A nanobody interface with the phosphate regulon protein PhoB

A helical tyrosine stands out on this surface of PhoB, the phosphate regulon transcriptional regulatory protein from Eubacteriales. It offers both an aromatic ring and hydrogen-bonding groups, and two loops of the starting nanobody meet around it. All structures and outcomes described here are computed predictions, untested by experiment.

The target sequence is MVGMQAIPLSEKEFGVLYLLYTHPDVPFTKEQIYEAVWRAPSNHCLHAVENTVFQIRRRLRPHAGGHDFIRTVVGLGYQFNPG

The starting nanobody, of 126 residues, is QVQLVESGGGPVEAGGSLRLSCAASGRTDSIYAMAWFRQAPGKEREFLSVLLWKIGVKSIADSVKGRFTMSRDPAKITVYLQMNGLKPEDTAVYYCAATSERTLGPFTGVDDADDWGQGTQVTVSS

The predicted pose of the binder on its target:
Amino acid sequence: MVGMQAIPLSEKEFGVLYLLYTHPDVPFTKEQIYEAVWRAPSNHCLHAVENTVFQIRRRLRPHAGGHDFIRTVVGLGYQFNPG
Amino acid sequence: QVQLVESGGGPVEAGGSLRLSCAASGRTDSIYAMAWFRQAPGKEREFLSVLLWKIGVKSIADSVKGRFTMSRDPAKITVYLQMNGLKPEDTAVYYCAATSERTLGPFTGVDDADDWGQGTQVTVSS
Repeated sequence: MVGMQAIPLSEKEFGVLYLLYTHPDVPFTKEQIYEAVWRAPSNHCLHAVENTVFQIRRRLRPHAGGHDFIRTVVGLGYQFNPG
Repeated sequence: QVQLVESGGGPVEAGGSLRLSCAASGRTDSIYAMAWFRQAPGKEREFLSVLLWKIGVKSIADSVKGRFTMSRDPAKITVYLQMNGLKPEDTAVYYCAATSERTLGPFTGVDDADDWGQGTQVTVSS
């Protein structure tokens, strides 16, 4: 698994991916992701995390042979998916 | 410990291009990410670009998007910064950085780096 493409992510997109990537064994809740990356209480505004994960998936999948580096953990949130 | 050595800096005319290199040695198997920063005279060190070593995903600061491109050579354990359309305001010492520790935030702050190179000077004349 090697990506050599110049794929710019936004600050929040990169931050979400980096959090998961550096803690691959941890399934994070949407609240935990929001608070770590936005550095603010989520106040139940978790749609930002969902949208950010959507954008990460959209931007990376074509360059990773269709592989999704983020696993949805149903009822909880997201975890890094190394492939 | 990871040792980082930057090269490729120097004087360049406005509108010109430079390619910086940063070769890593030592305990390179533990690297999570590598990054480029710069520090202009009288300014704080500024994040430019970061690359996730194992998966090759990159991010680049908006201030240099479209002009600077980060890349890597995994065989040489080296990252590059291609700088095009250089302006006098790009004059700075350019630093390579690496982290081998897990952090909770994005690798965009100076405190996120475990190892730094000595820097290479880029001077853009008008």

Numbering runs sequentially along each chain and follows no antibody scheme. The tyrosine is target Y21, approached by the binder's CDR1 and CDR2 loops. CDR2 also covers a hydrophobic patch that includes target L9, F14, L17 and L60, while CDR3 reaches target Y18, T22 and H23.

The first trial makes the swap I31N in CDR1, and the variant is predicted to be a better binder than the starting design. The isoleucine has no lasting contact, whereas the asparagine rests against target Y21 and hydrogen bonds to its backbone. The backbone of binder W53 also gains a bond to Y21, and binder T99 meets target Y18. These gains appear to outweigh contacts lost at binder Y32, R102 and T103, and I31N becomes the running best.

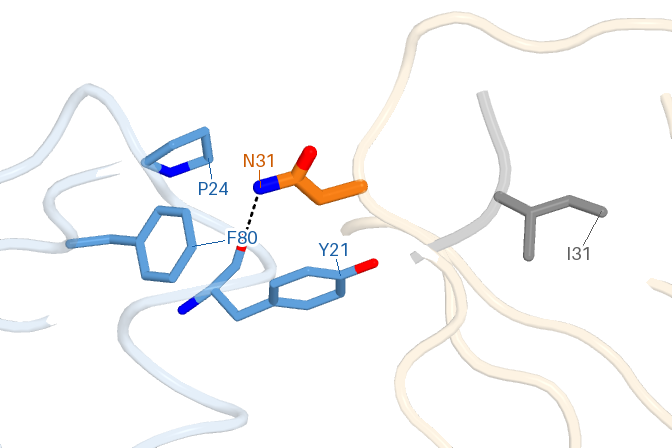
I31N beside target Y21, P24 and F80, with the old binder laid onto the new pose, the old side chain gray, the new one orange and target residues blue. In every panel, a dashed line is a polar contact in that particular model; a bond that most other predictions lack is treated as absent in the text.

With K58R in CDR2, predicted engagement persists essentially unchanged. The lysine lies against target A6 and P8 and pairs its backbone with those of I7 and L9, while the arginine keeps only the A6 contact. The contacts do not explain why this loss costs so little. The lysine stays.

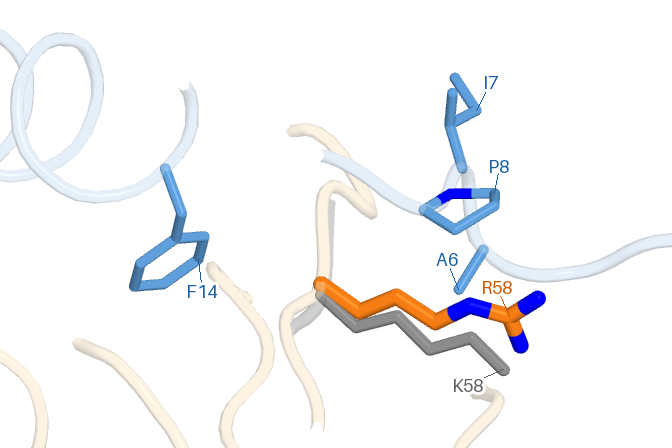
K58R with target A6, I7, P8 and F14.

In CDR3, the S100N variant's engagement is expected to remain steady. The serine makes no consistent contact and the asparagine only grazes target Y18, apparently too lightly to matter. The swap is not kept.

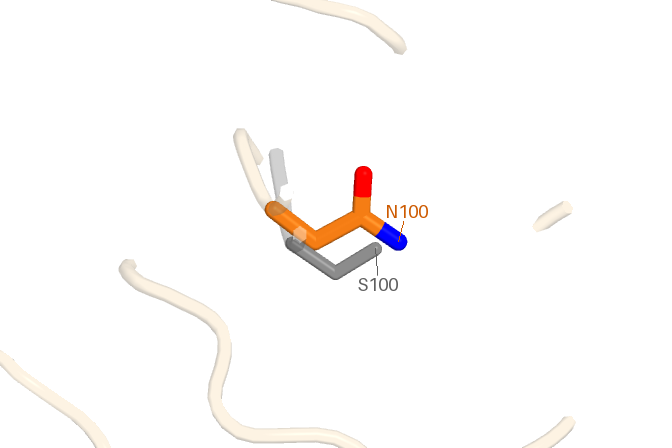
S100N, with no target residue near enough to draw.

For T99W, also in CDR3, the computed verdict is detrimental. The threonine sits against target Y18, but the tryptophan finds no stable partner. Binder N31 and W53 lose their hold on target Y21, although binder Y32 and L51 gain contacts. The large ring probably fits poorly and disturbs the neighbouring loops, and the threonine is retained.

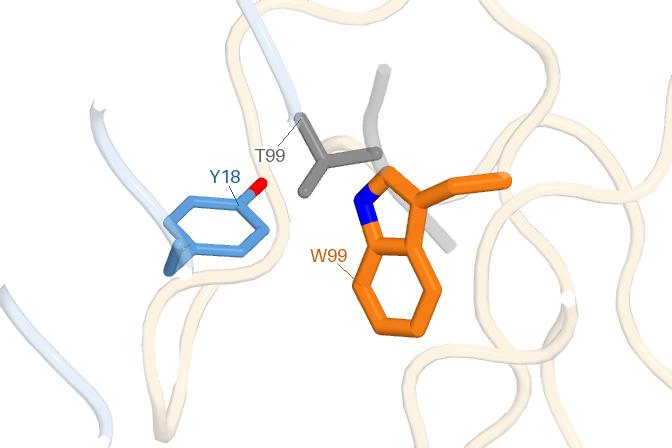
T99W with target Y18.

The CDR2 swap G56L gives a worse predicted binder than the running best. Either residue forms a main-chain hydrogen bond with target I7. Elsewhere, binder L51 reaches target A6 and binder T99 leaves target Y18. Glycine, which stays, may allow a backbone shape that leucine adopts less readily.

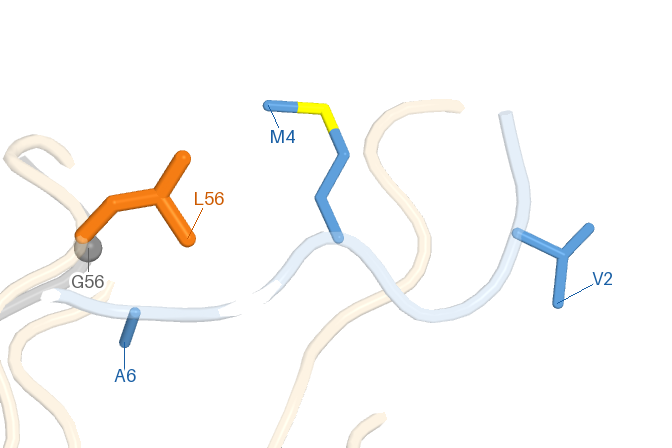
G56L with target V2, M4 and A6.

When N31L in CDR1 is combined with L52R in CDR2, predicted engagement wanes sharply. The variant cannot be placed reliably on the target and is set aside. In the running best, binder L52 nestles among target F14, L17, Y18 and Y21, where a charge would probably be costly to bury. Leucine at binder position 31 also cannot make the asparagine's hydrogen bond, so either swap could contribute.

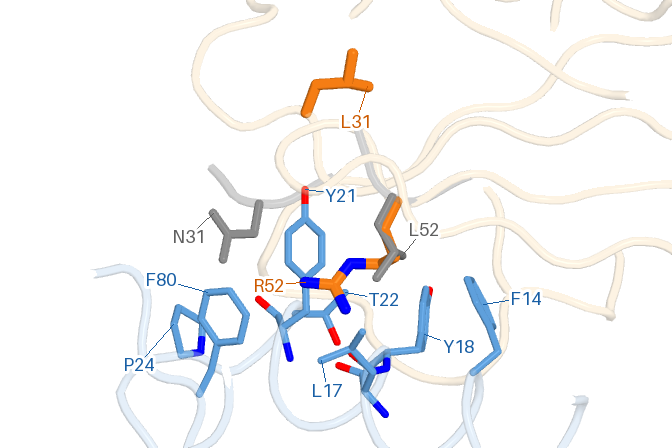
N31L and L52R laid onto the earlier design's pose, with target F14, L17, Y18, Y21, T22, P24 and F80.

With S100F in CDR3, engagement is expected to fade. Neither serine nor phenylalanine touches the target consistently, so the contacts leave this result unexplained. The serine remains.

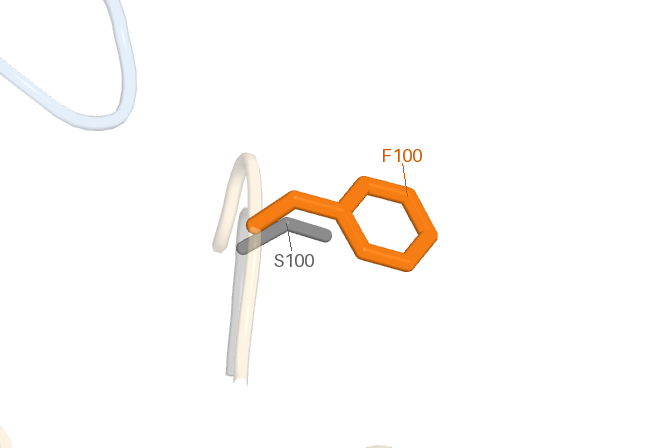
S100F, with no target residue close enough to show.

The next trial, K54M in CDR2, is predicted to be detrimental. Methionine preserves the lysine's interactions with target Y21 and extends to F69, F80 and P82. However, binder N31 loses its hydrogen bond to the Y21 backbone, while the backbone of binder S30 gains a bond to that tyrosine. The wider hydrophobic contact may not repay this rearrangement of CDR1, and the lysine is kept.

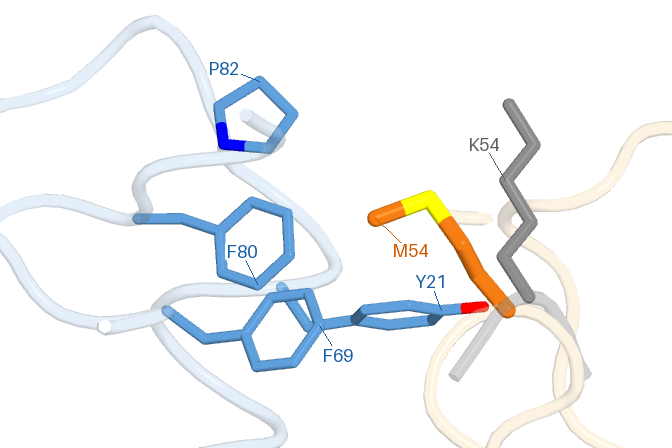
K54M with target Y21, F69, F80 and P82.

The G105K variant, altered in CDR3, is modelled as about as good a binder as the running best. Glycine brushes target Y18 and A36, and lysine brushes only Y18. The flexible side chain presumably finds room at the rim of the interface without adding anything, and it is not carried forward.

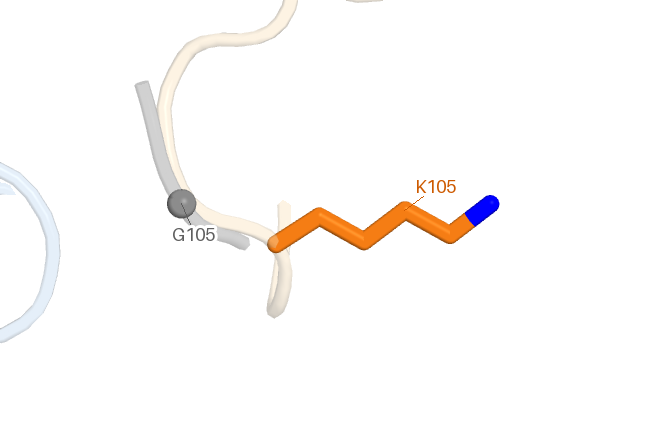
G105K, with the old binder laid onto the new pose and no target residue near enough to draw.

After V57S in CDR2, predicted engagement drops steeply. Valine fits among target L9, F14, L17 and L60, whereas serine reaches only L9. A small polar side chain probably leaves this hydrophobic patch poorly filled, even with binder I55 now touching target L60. The valine stays.

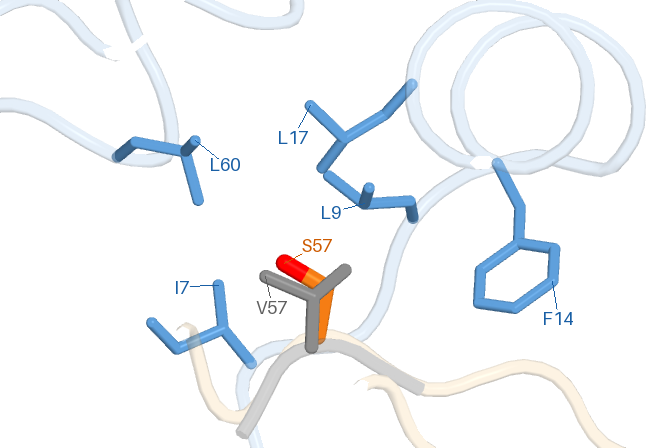
V57S with target I7, L9, F14, L17 and L60.

In CDR1, the Y32F variant's engagement is expected to hold steady. This residue bonds to target Y21 through its backbone, which plausibly makes its own hydroxyl dispensable. Binder T99 loses contact with target Y18 at no evident cost, and the running best is unchanged.

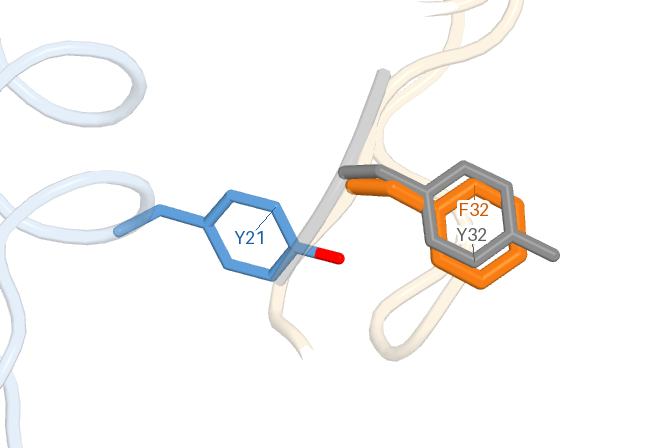
Y32F with target Y21.

For N31G in the same loop, the computed verdict is unfavourable. Glycine scarcely reaches target Y21 and has no side chain to bond to its backbone. The contacts of binder W53 and T99 that arrived with the asparagine also disappear, although binder L51 meets target A6. This suggests that N31, which is retained, helps to seat the surrounding loops.

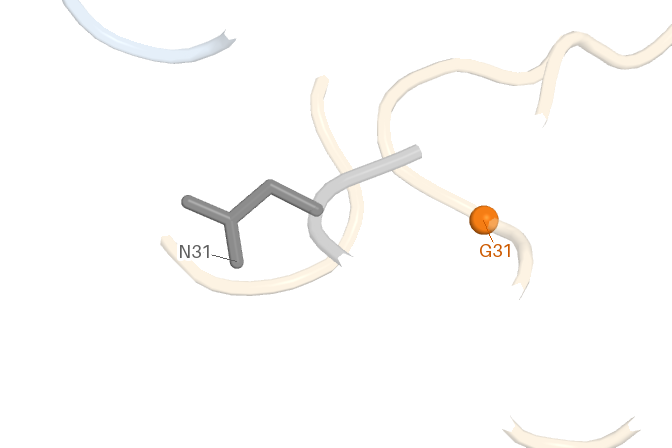
N31G, with the old binder laid onto the new pose and no target residue close enough to show.

Pairing A33M in CDR1 with L52K in CDR2 gives a far worse predicted binder than the running best. No trustworthy bound arrangement emerges, and both swaps are dropped. Methionine may crowd the spot where the alanine meets target Y18, and lysine brings a charge into the leucine's hydrophobic surroundings. Both variants with a positive charge at binder position 52 thus fare very badly, although neither isolates that change.

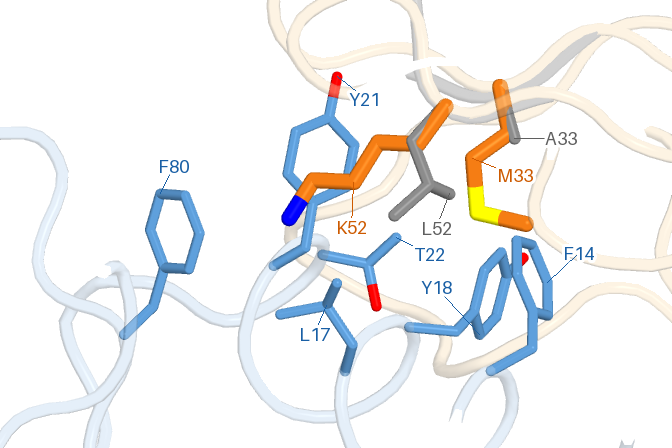
A33M and L52K laid onto the earlier design's pose, with target F14, L17, Y18, Y21, T22 and F80.

With G105I in CDR3, modelled engagement wanes. Glancing contacts with target Y18 and A36 become equally faint ones with Y18 and R39, and binder W53 loses its backbone bond to target Y21. Since lysine is tolerated here, branching close to the backbone is a likelier cause than size alone. The glycine remains.

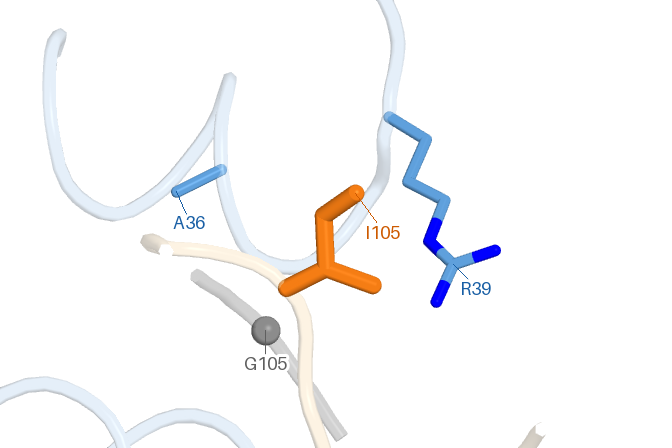
G105I with target A36 and R39.

The E101N variant, also in CDR3, is expected to engage the target much as before. Glutamate skims target T22 and H23, while asparagine forms a hydrogen bond to H23. Binder T99 parts from target Y18, and the new bond brings no net gain, perhaps because water competes for such groups. The swap is not adopted.

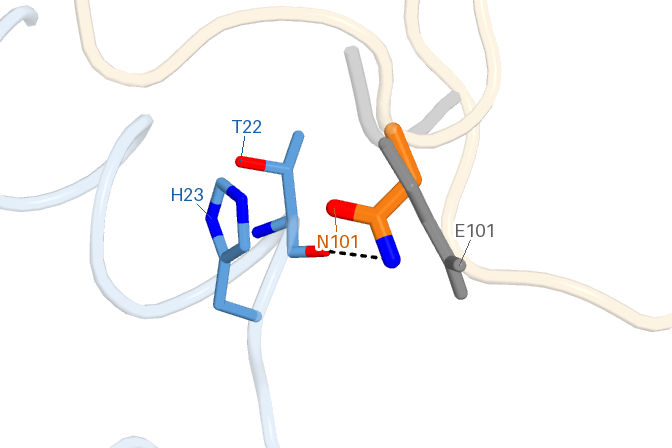
E101N with target T22 and H23.

For K58E in CDR2, the predicted verdict is strongly beneficial. Glutamate keeps the lysine's contacts with target A6 and P8 and its backbone pairing with I7 and L9. New main-chain hydrogen bonds appear in the framework, joining binder M70 to target A6 and binder R72 to target M4, so more of the target's N-terminal segment is held in the manner of a β-strand. As lysine and arginine perform alike, replacing their positive charge with a negative one may help this segment settle, though no salt bridge is seen. The variant becomes the running best.

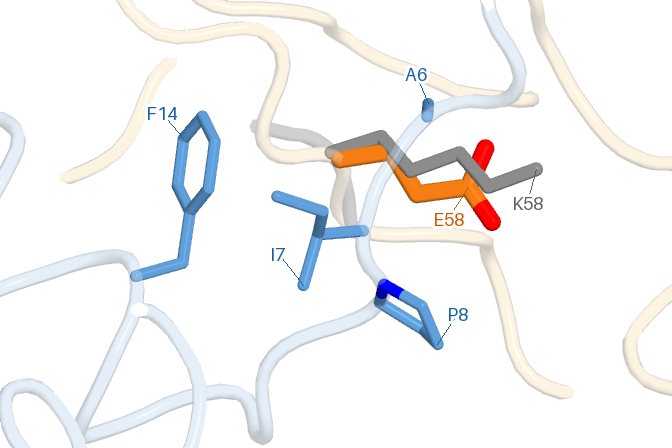
K58E with target A6, I7, P8 and F14.

The CDR3 swaps G105S and P106M together give a worse predicted binder than the running best. The original pair lightly touches target G15, Y18 and A36, whereas serine only grazes target R39 and methionine has no settled contact. Binder R102 gains contact with target T22, but binder N31 and W53 lose their hydrogen bonds to target Y21. Replacing both glycine and proline may reshape the loop. Their effects cannot be separated, and neither swap is kept.

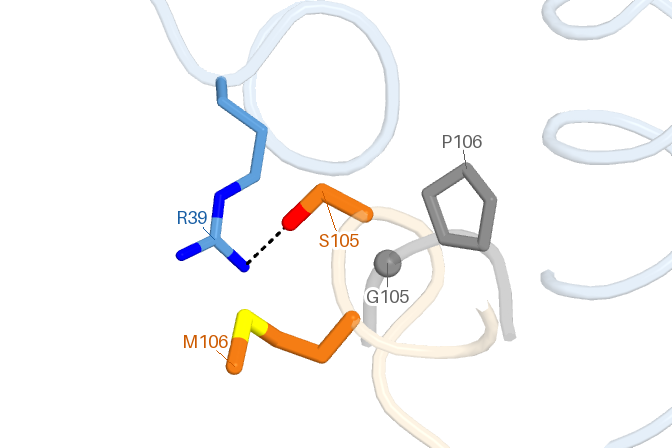
G105S and P106M with target R39, the old binder laid onto the new pose.

With S59F in CDR2 and P106R in CDR3, predicted engagement intensifies. Serine meets only target F14, while phenylalanine spreads across S10, E11 and F14. Arginine exchanges the proline's faint contacts for a place against target R39, despite their like charges. Binder A33 also gains contact with target Y18, and binder F107 with target G15. The broader aromatic contact is a plausible source of the gain, but neither swap is tested alone, and both enter the running best.

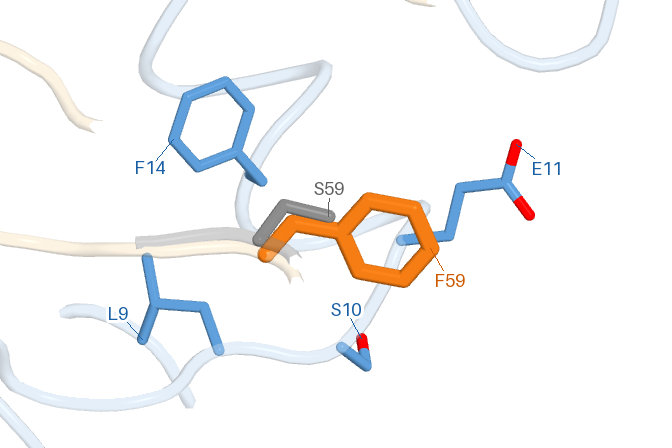
S59F with target L9, S10, E11 and F14.

In CDR2, the V50D variant's engagement is expected to remain steady. Aspartate lies against target F14 as valine does, while binder R102 gains contact with target Y18 and binder E101 loses a backbone bond to target H23. The contacts do not explain why a charge is tolerated beside this ring. The valine stays.

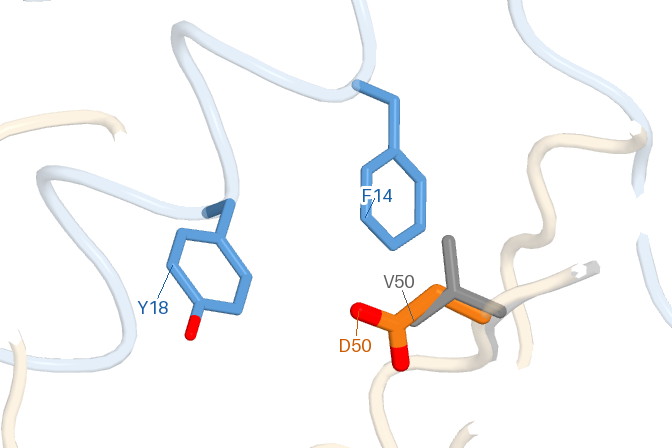
V50D with target F14 and Y18.

The best design overall carries I31N, K58E, S59F and P106R. It is predicted to bind far better than the starting nanobody, and its interface is modelled with confidence.

Its sequence is QVQLVESGGGPVEAGGSLRLSCAASGRTDSNYAMAWFRQAPGKEREFLSVLLWKIGVEFIADSVKGRFTMSRDPAKITVYLQMNGLKPEDTAVYYCAATSERTLGRFTGVDDADDWGQGTQVTVSS

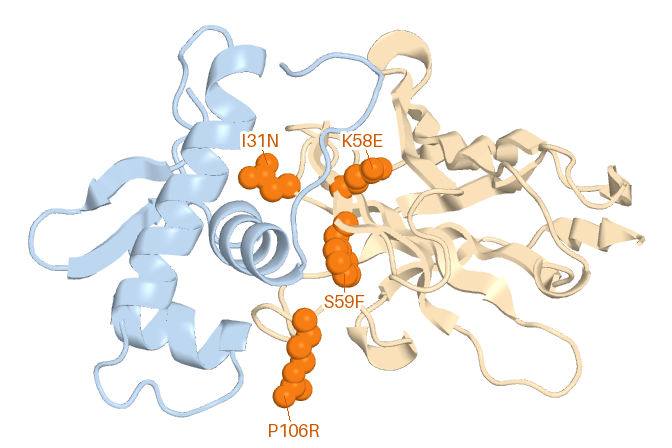
The final complex, with the target pale blue, the binder pale orange and the side chains that differ from the start shown as orange spheres.

Against this target, the predictions favour a hydrophobic CDR2 centre flanked by hydrogen bonds that involve the backbone. Binder L52, I55 and V57 cover the surface around target F14, L17 and Y21, with the clearest evidence for a nonpolar side chain at position 57. On one flank, asparagine at binder position 31 bonds to the backbone of target Y21. On the other, binder G56, E58, M70 and R72 pair with the target's N-terminal backbone, and glutamate is much preferred to a basic residue at 58. Phenylalanine at binder position 59 and arginine at 106 are favoured as a pair.

The predictions argue against a small polar residue at binder position 57 and, less directly, a positive charge at 52. They also favour keeping glycine at 56 and lysine at 54, and avoiding large aromatics at 99 and 100 or isoleucine at 105. Extra contact is no assurance of better predicted binding, particularly when it disturbs the hydrogen bonds around target Y21.